The target was the acetolactate synthase small subunit from unclassified Candidatus Omnitrophota, possibly a single domain of it.

Target sequence: MASERHTISCLVENHFGVLSRVSGLISARGFNIDSLTVSTTEDPTISRMTIVVDADALKLEQVKHQLYRLIDVIDVQELREGAFIDRELLLARVNANGAARAELERVASQFGGKLADAGDRSVVIEASGDTKTLDRLVERLKPHGITKLVRTGRVALEK

Starting minibinder sequence: GRAAQRARNFRRLVRIAKRMIRFRGSDDGELSEEEIEEIAEKILLKLAAFLERAGERFTEEEVEELLKEVFPPDQAERVLRLVKERGPFFIRQ

Computed backbone of the complex, before any changes:
Amino acid sequence: MASERHTISCLVENHFGVLSRVSGLISARGFNIDSLTVSTTEDPTISRMTIVVDADALKLEQVKHQLYRLIDVIDVQELREGAFIDRELLLARVNANGAARAELERVASQFGGKLADAGDRSVVIEASGDTKTLDRLVERLKPHGITKLVRTGRVALEK
Amino acid sequence: GRAAQRARNFRRLVRIAKRMIRFRGSDDGELSEEEIEEIAEKILLKLAAFLERAGERFTEEEVEELLKEVFPPDQAERVLRLVKERGPFFIRQ
């Protein structure tokens, strides 16, 4: 059974322990969580969790139903590809010397990013964009040697 | 205690249900028939979870109170009928 990347947007009351209960429910079903972001909404008593999982569609529907059994869960939506705007921030430390630095600056600029730090043997590249674009940036950086990669995870808003 | 926890859970359920309406209904407070059914089903899922968890049950009177607090009077009566038809969640008296 082919697993696919799915994005779930879950609104919850901002209660102690709610994050643990949501993530625990998902983990108990054996899903691999690719990313999880959480922050308050325009109402500070309500938080939005954006969860990217690798799962088959049947298991995901069961999880969506189970999430509503949690008292603090207000809304659960699966965001369809093409029907949302997503953004993520990336920081990558990449080996760099000599002419490689100039190439890395050019690559960062092509992805709308920049060098956030420059040292003798490495640089830190900063970029923001949708997840697919940042995935392509990572592939372009791999030949230079990525020593550390930090990504926030996807935030997403339905169109 | 147990009574205090039950009261806290009831108040939370009312608050959550109101928020479910706010995030799914129109800004003017009008809910379509489909929206009412969807919200009712999700309320039933939460009530079922209370029943499964250590036998916590709401009485029919408590469910009616919840629905009247959450929905306008005409909608609350309709939702209550749906809940009674679909949910064995009440303690029979």

All structures and outcomes here were computed, and no affinity was measured.

## Variant 1: R15S, K42L, L45H, K46I

Following R15S, K42L, L45H and K46I, predicted binding to the target was sharply reduced. In the starting design, R15 on the binder's first helix formed a salt bridge with target E13. On the second helix, K42 lay against target Y68, L45 only grazed the surface, and K46 hydrogen-bonded to the backbone of target Y68, L70 and V73. The variant could not be placed reliably on the target. Serine cannot form the salt bridge, nor isoleucine the side-chain hydrogen bonds, but the loss could not be assigned to one replacement. The starting design remained the reference.

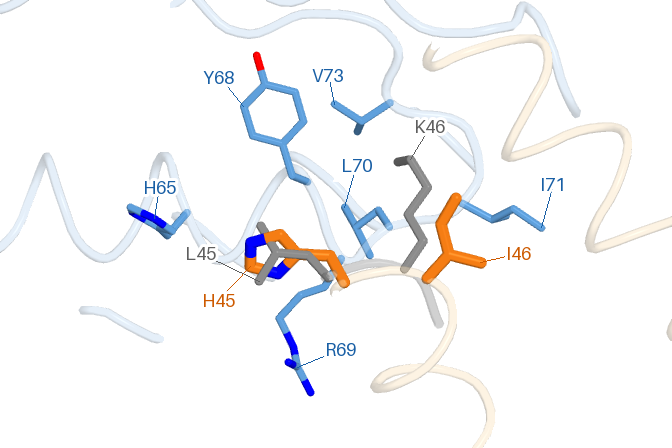
K46I and L45H, laid onto the earlier pose near target H65, Y68, R69, L70, I71 and V73, with old side chains gray, new ones orange and target residues blue. In every panel, a dashed line is a polar contact in that particular model; the description keeps to bonds found in a majority of the models.

## Variant 2: I16Q, R22K, R24L, L45M

With I16Q, R22K, R24L and L45M, the binder's engagement with the target likely faded a great deal. Binder I16 had rested against target E13, I71 and D72, while R22 and R24 paired with target D43 and D75. No dependable pose emerged. A polar glutamine in a packed position and the removal of the charge at 24 were both plausible causes, and neither was tested alone. The reference was unchanged.

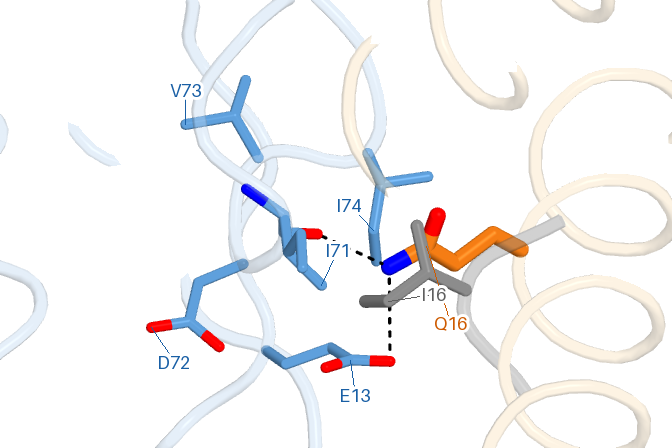
I16Q beside target E13, I71, D72, V73 and I74.

## Variant 3: A49F

According to the structural model, A49F left binding to the target essentially unaffected. The alanine on the second helix had touched target R69. The phenylalanine reached target I71 instead, while binder I16 lost its contact with that residue. The ring seemed to trade one hydrophobic contact for another, and it was not kept.

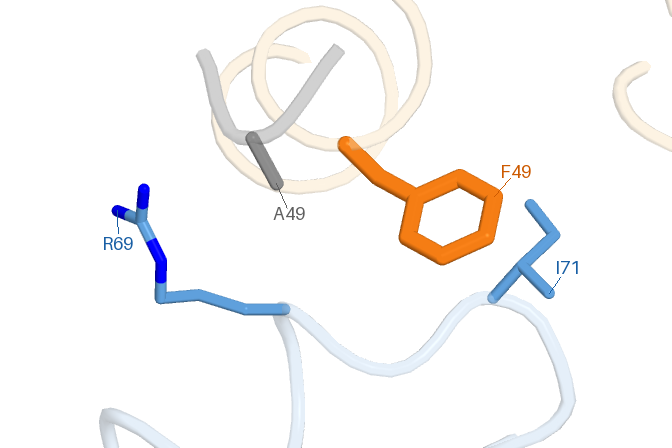
A49F with target R69 and I71.

## Variant 4: N9Q, R19L, F50M, E52W

Bearing N9Q, R19L, F50M and E52W, the binder was predicted to bind with about the same strength. Binder R19 had made salt bridges with target E13 and D43 and a hydrogen bond to T45. Leucine gave these up but retained the packing against target I46 and I74. Q9, like the asparagine before it, only brushed target I71, and M50 touched it less than the phenylalanine had. W52 lost the salt bridge to target R69, while binder K46 gained a hydrogen bond to the I71 backbone.

The lost salt bridges may have been worth little, as is common for solvent-exposed pairs, or other changes may have offset them. The starting design stayed as the reference.

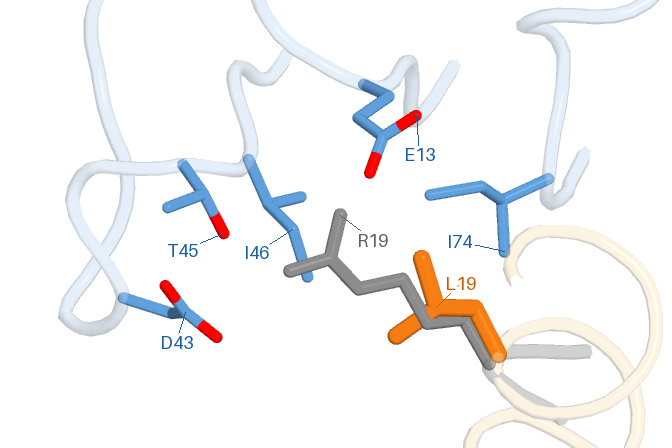
R19L among target E13, D43, T45, I46 and I74.

## Variant 5: R22A, F23Y, K42R, L45D

Following R22A, F23Y, K42R and L45D, computed binding was largely unaltered. Alanine at 22 removed the salt bridge with target D43. Y23 kept the phenylalanine's contacts with target strand residues L11 and I46 and added I74. R42 still lay on target Y68 and also hydrogen-bonded to H65, whereas D45 made only glancing contact, as the leucine had. Small gains and losses may have cancelled, and the set was not adopted.

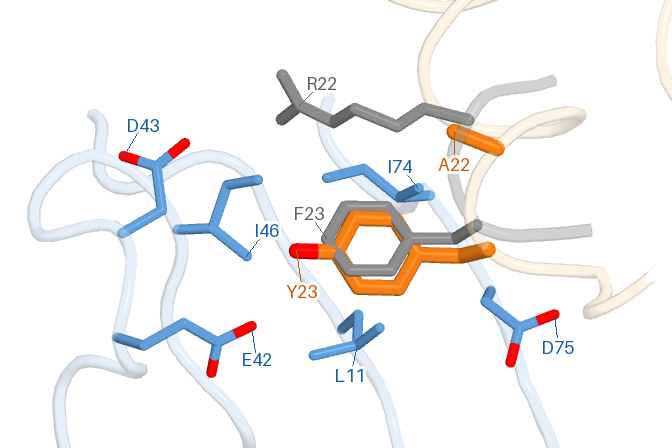
F23Y and R22A near target L11, E42, D43, I46, I74 and D75.

## Variant 6: R12H, L13M, L45P, E52L

The R12H, L13M, L45P, E52L variant's engagement with the target likely weakened greatly. Binder R12 and L13 had both packed against target I71, and R12 and E52 had formed salt bridges with target D72 and R69, respectively. The model found no convincing arrangement for the complex. Proline lacks the amide hydrogen that a helix needs, so P45 may have distorted the second helix, although lost contacts could also have contributed. The reference was retained.

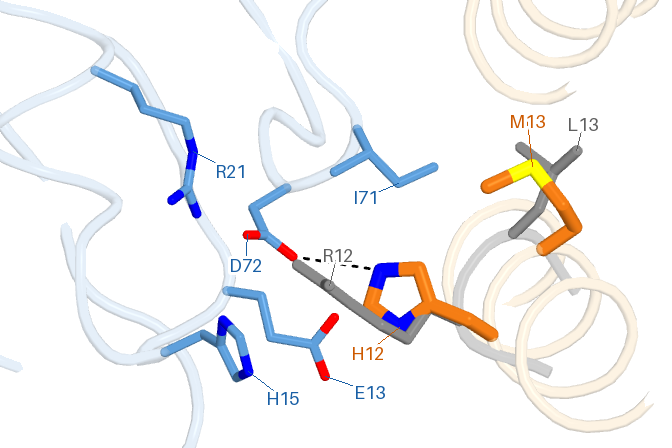
R12H and L13M near target E13, H15, R21, I71 and D72.

## Variant 7: R53E

According to the structural model, R53E increased binding to the target. The arginine on the second helix had made no lasting contact. The glutamate formed a salt bridge with target R21, packed against L70 and I71, and hydrogen-bonded to the I71 backbone. Binder K46 also gained a hydrogen bond to that backbone, A49 came to rest on I71, and binder R12 no longer sat close to the like charge of target R21.

Reversing the charge probably suited a region bordered by target R21 and R69 and let the helix settle against the loop. This variant became the reference.

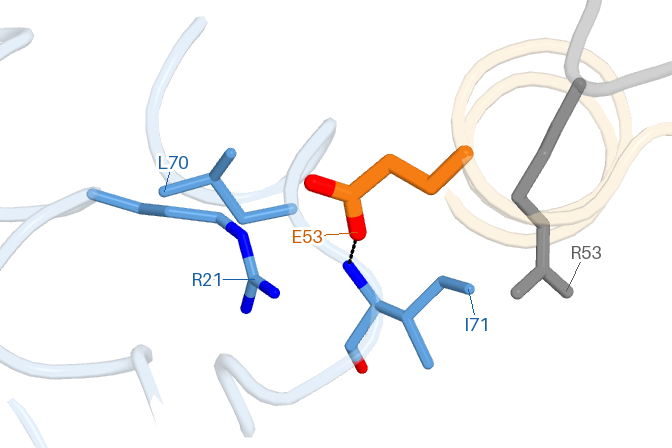
R53E with target R21, L70 and I71, the old binder laid onto the new pose.

## Variant 8: R12F, M20D, L45I, A49W

Bearing R12F, M20D, L45I and A49W, the binder was expected to bind far less strongly. In the reference, R12 paired with target D72, M20 packed against target Y68 and I74, L45 against H65 and Y68, and A49 against R69, L70 and I71. The variant had no trustworthy pose. Aspartate put a charge where methionine had met hydrophobic side chains, and tryptophan may have crowded the loop, but these effects were not separated. None of the replacements was kept.

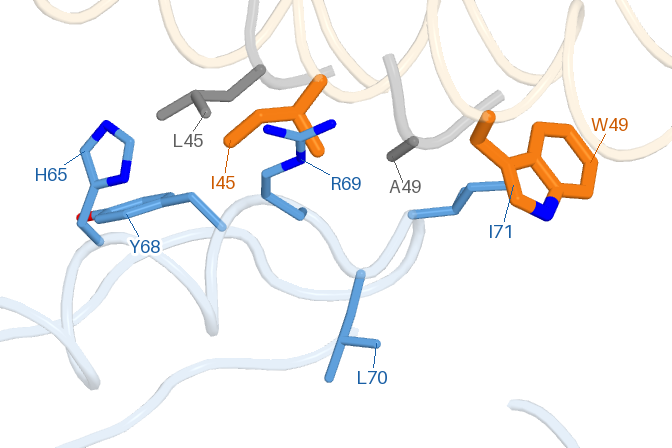
A49W and L45I, laid onto the earlier pose beside target H65, Y68, R69, L70 and I71.

## Variant 9: R22K, F23Y, K42R, L45D

Following R22K, F23Y, K42R and L45D, predicted binding was enhanced. Binder K42 had hardly reached the target in the reference, whereas R42 packed on target Y68 and hydrogen-bonded to H65. D45 kept the leucine's contact with Y68 and added a salt bridge to target R69. Y23 lay on target L11 and I46, where the phenylalanine had touched L11 and I74. Neither residue at 22 made steady contact. Binder M20 lost its packing on Y68, and E53 its backbone hydrogen bond.

Variant 5 had shared three of these replacements without benefit, but it had alanine at 22 and lacked E53. The seating of the second helix with E53 may have brought D45 within reach of R69, though no single replacement could be credited. All four joined R53E in the new reference.

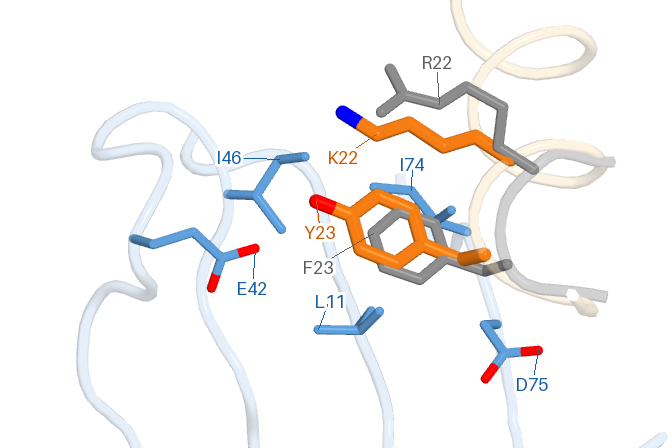
F23Y and R22K near target L11, E42, I46, I74 and D75.

## Variant 10: A54E

The A54E variant's engagement with the target likely remained steady. The alanine had no regular partner, and the glutamate only skimmed target I71. Binder E53 regained its hydrogen bond to the I71 backbone, while E52 lost its salt bridge with target R69. An additional acid at the edge of the interface appeared to offer no net benefit and was not carried forward.

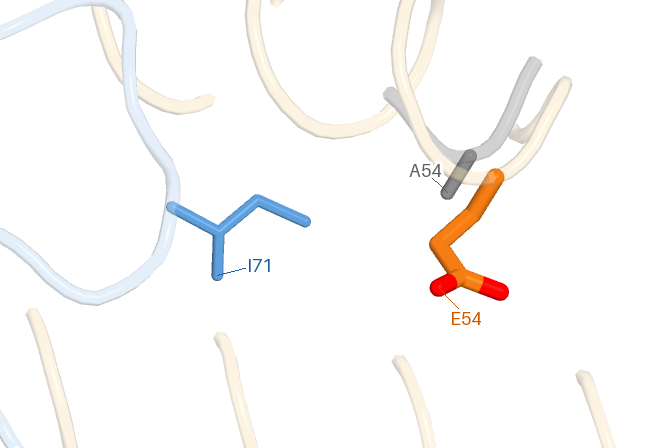
A54E next to target I71.

## Variant 11: K68R

According to the structural model, K68R left binding about where it was. This position on the binder's third helix made no steady contact with the target as either lysine or arginine. Little effect was to be expected from a charge-preserving replacement away from the interface, and the reference kept its lysine.

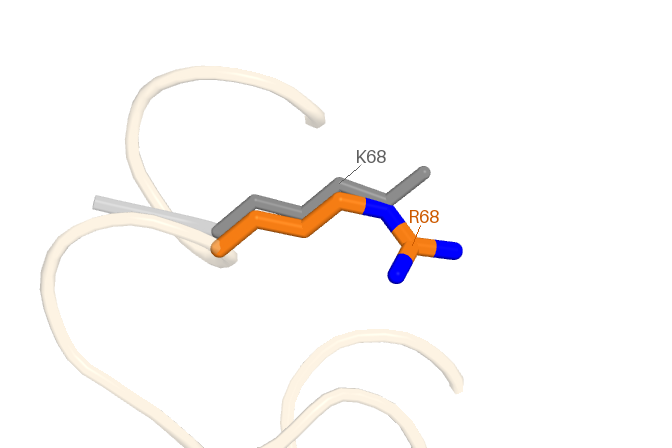
K68R, with no target residue close enough to be drawn.

## Variant 12: R15M, F50Y, E53L, A54K

Bearing R15M, F50Y, E53L and A54K, the binder bound much less strongly in the prediction. M15 lost the arginine's salt bridge with target E13. L53 touched target I71 but no longer L70, and Y50 and K54 both packed on I71. Along the first helix, binder R12 left I71 for target E13 and H15, I16 lost contact with target D72, and R19 stopped packing on E13.

Removing the acid at 53 and adding a base beside it may have undone the charge match with the target's arginines, although R15M could equally have unsettled the first helix. The reference stood.

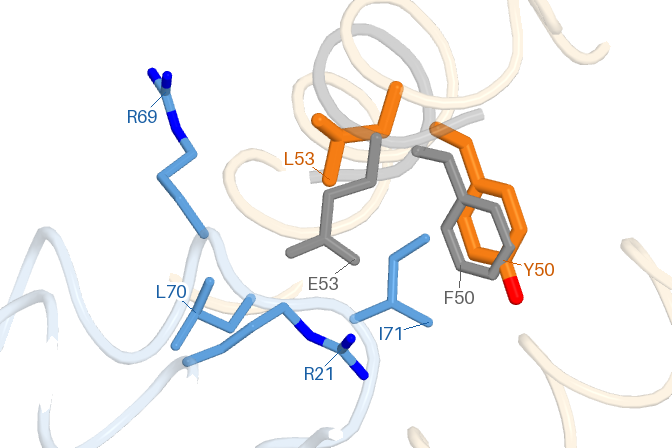
E53L and F50Y near target R21, R69, L70 and I71.

## Variant 13: L13F

Following L13F, modelled binding was reduced. Binder L13 had no steady contact in the reference. The phenylalanine packed on target I71, as I16 and K46 now did too, and R42 gained a hydrogen bond to target Y68. However, K46 lost its hydrogen bond to the I71 backbone, and binder D45 and A48 stopped packing on target Y68 and R69, respectively. The larger ring may have nudged the second helix out of its preferred position. Leucine was retained.

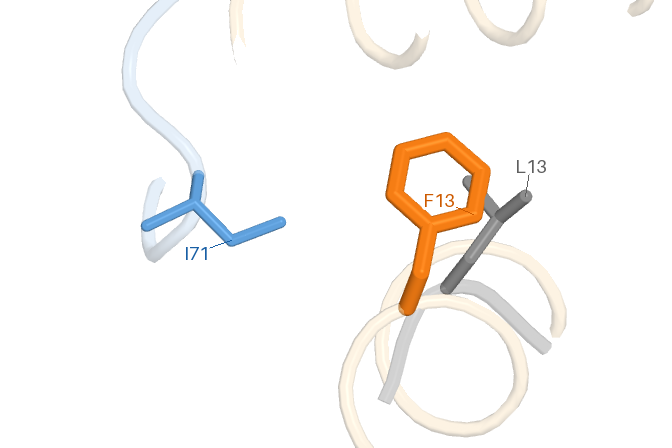
L13F beside target I71.

## Variant 14: K46V

The K46V variant's engagement with the target likely dropped steeply. Binder K46 had hydrogen-bonded to the backbone of target Y68, L70, I71 and V73, where a helix gives way to a loop. Valine, short and nonpolar, made no lasting contact. Binder I16 moved from target D72 to I71, M20 regained Y68, and E53 recovered its backbone hydrogen bond, but these did not compensate.

As a lone replacement, this pointed to the lysine as an anchor, probably because its ammonium group satisfied a cluster of backbone carbonyls. That reading also fitted variant 1, which carried K46I. The reference kept K46.

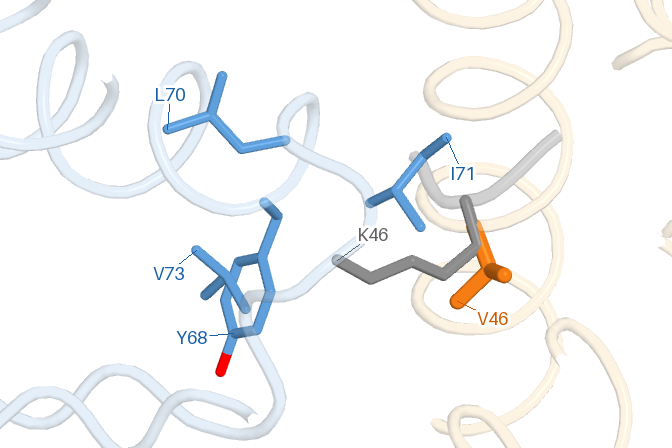
K46V facing target Y68, L70, I71 and V73.

## Variant 15: I16T, Y23M, E41Q, K46N

According to the structural model, I16T, Y23M, E41Q and K46N together greatly decreased binding. N46 contacted only target R69, through packing and a backbone hydrogen bond, while binder R42 picked up the backbone of target Y68 and L70. T16 kept the isoleucine's contacts and added target I74 and a hydrogen bond to the I71 backbone. M23 exchanged target L11 for I74, and position 41 stayed out of contact. Binder R15 lost target E13, and D45 lost Y68.

Given variant 14, removal of K46 was the likeliest cause, asparagine being polar but shorter and uncharged. The other replacements may have contributed, and none was adopted.

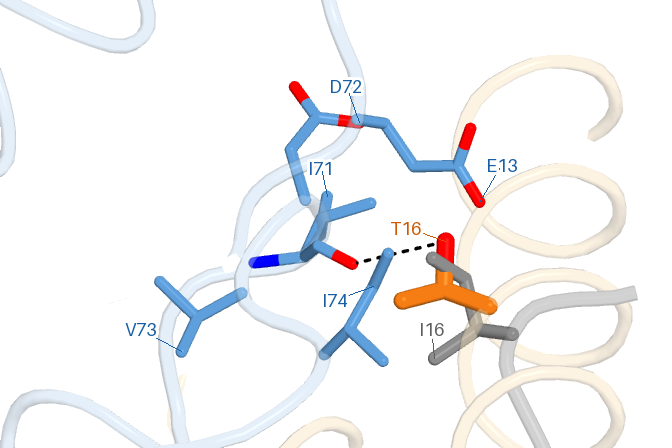
I16T among target E13, I71, D72, V73 and I74.

## Final design

The best design overall was variant 9, carrying R22K, F23Y, K42R, L45D and R53E. Its interface was modelled with confidence, and its predicted binding was far better than that of the starting design.

Final sequence: GRAAQRARNFRRLVRIAKRMIKYRGSDDGELSEEEIEEIAERILDKLAAFLEEAGERFTEEEVEELLKEVFPPDQAERVLRLVKERGPFFIRQ

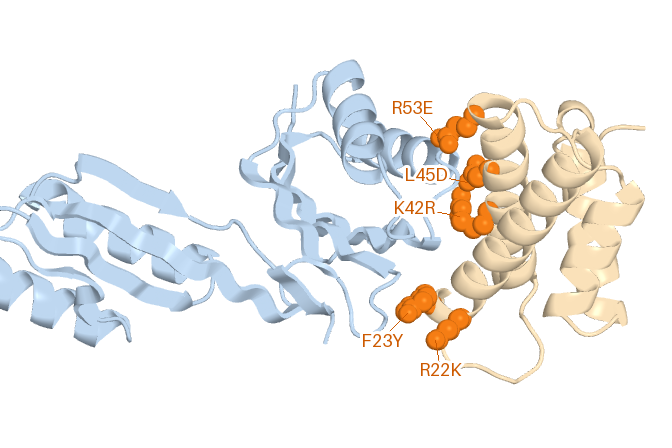
The final complex, with the target pale blue, the binder pale orange and the side chains that differ from the start as orange spheres.

The predictions favored a binder whose first two helices enclosed the target loop around I71. The clearest preferences were lysine at binder position 46, to hydrogen-bond with that loop's backbone, and glutamate over arginine at 53. E53 packed on target L70 and I71, though its salt bridge to R21 was not a steady feature of the final model. With E53 present, the favored set included R42 against target H65 and Y68, an acidic D45 facing R69, and an aromatic Y23 on L11 and I46.

Binder I16, M20, A49 and F50 supplied nonpolar packing around target I71 to I74, and R12 and R15 met the acidic D72 and E13. These positions were mostly changed in groups, so their individual importance remained uncertain. The salt bridges from binder R19 and E52 appeared more dispensable.

The predictions argued against shortening and neutralizing K46 and against an aromatic ring at 13. Less directly, they disfavored polar residues at 16 and 20, proline within the second helix, and loss of the acid at 53. Phenylalanine at 49 and replacements at the peripheral 54 or the distant 68 brought no predicted gain.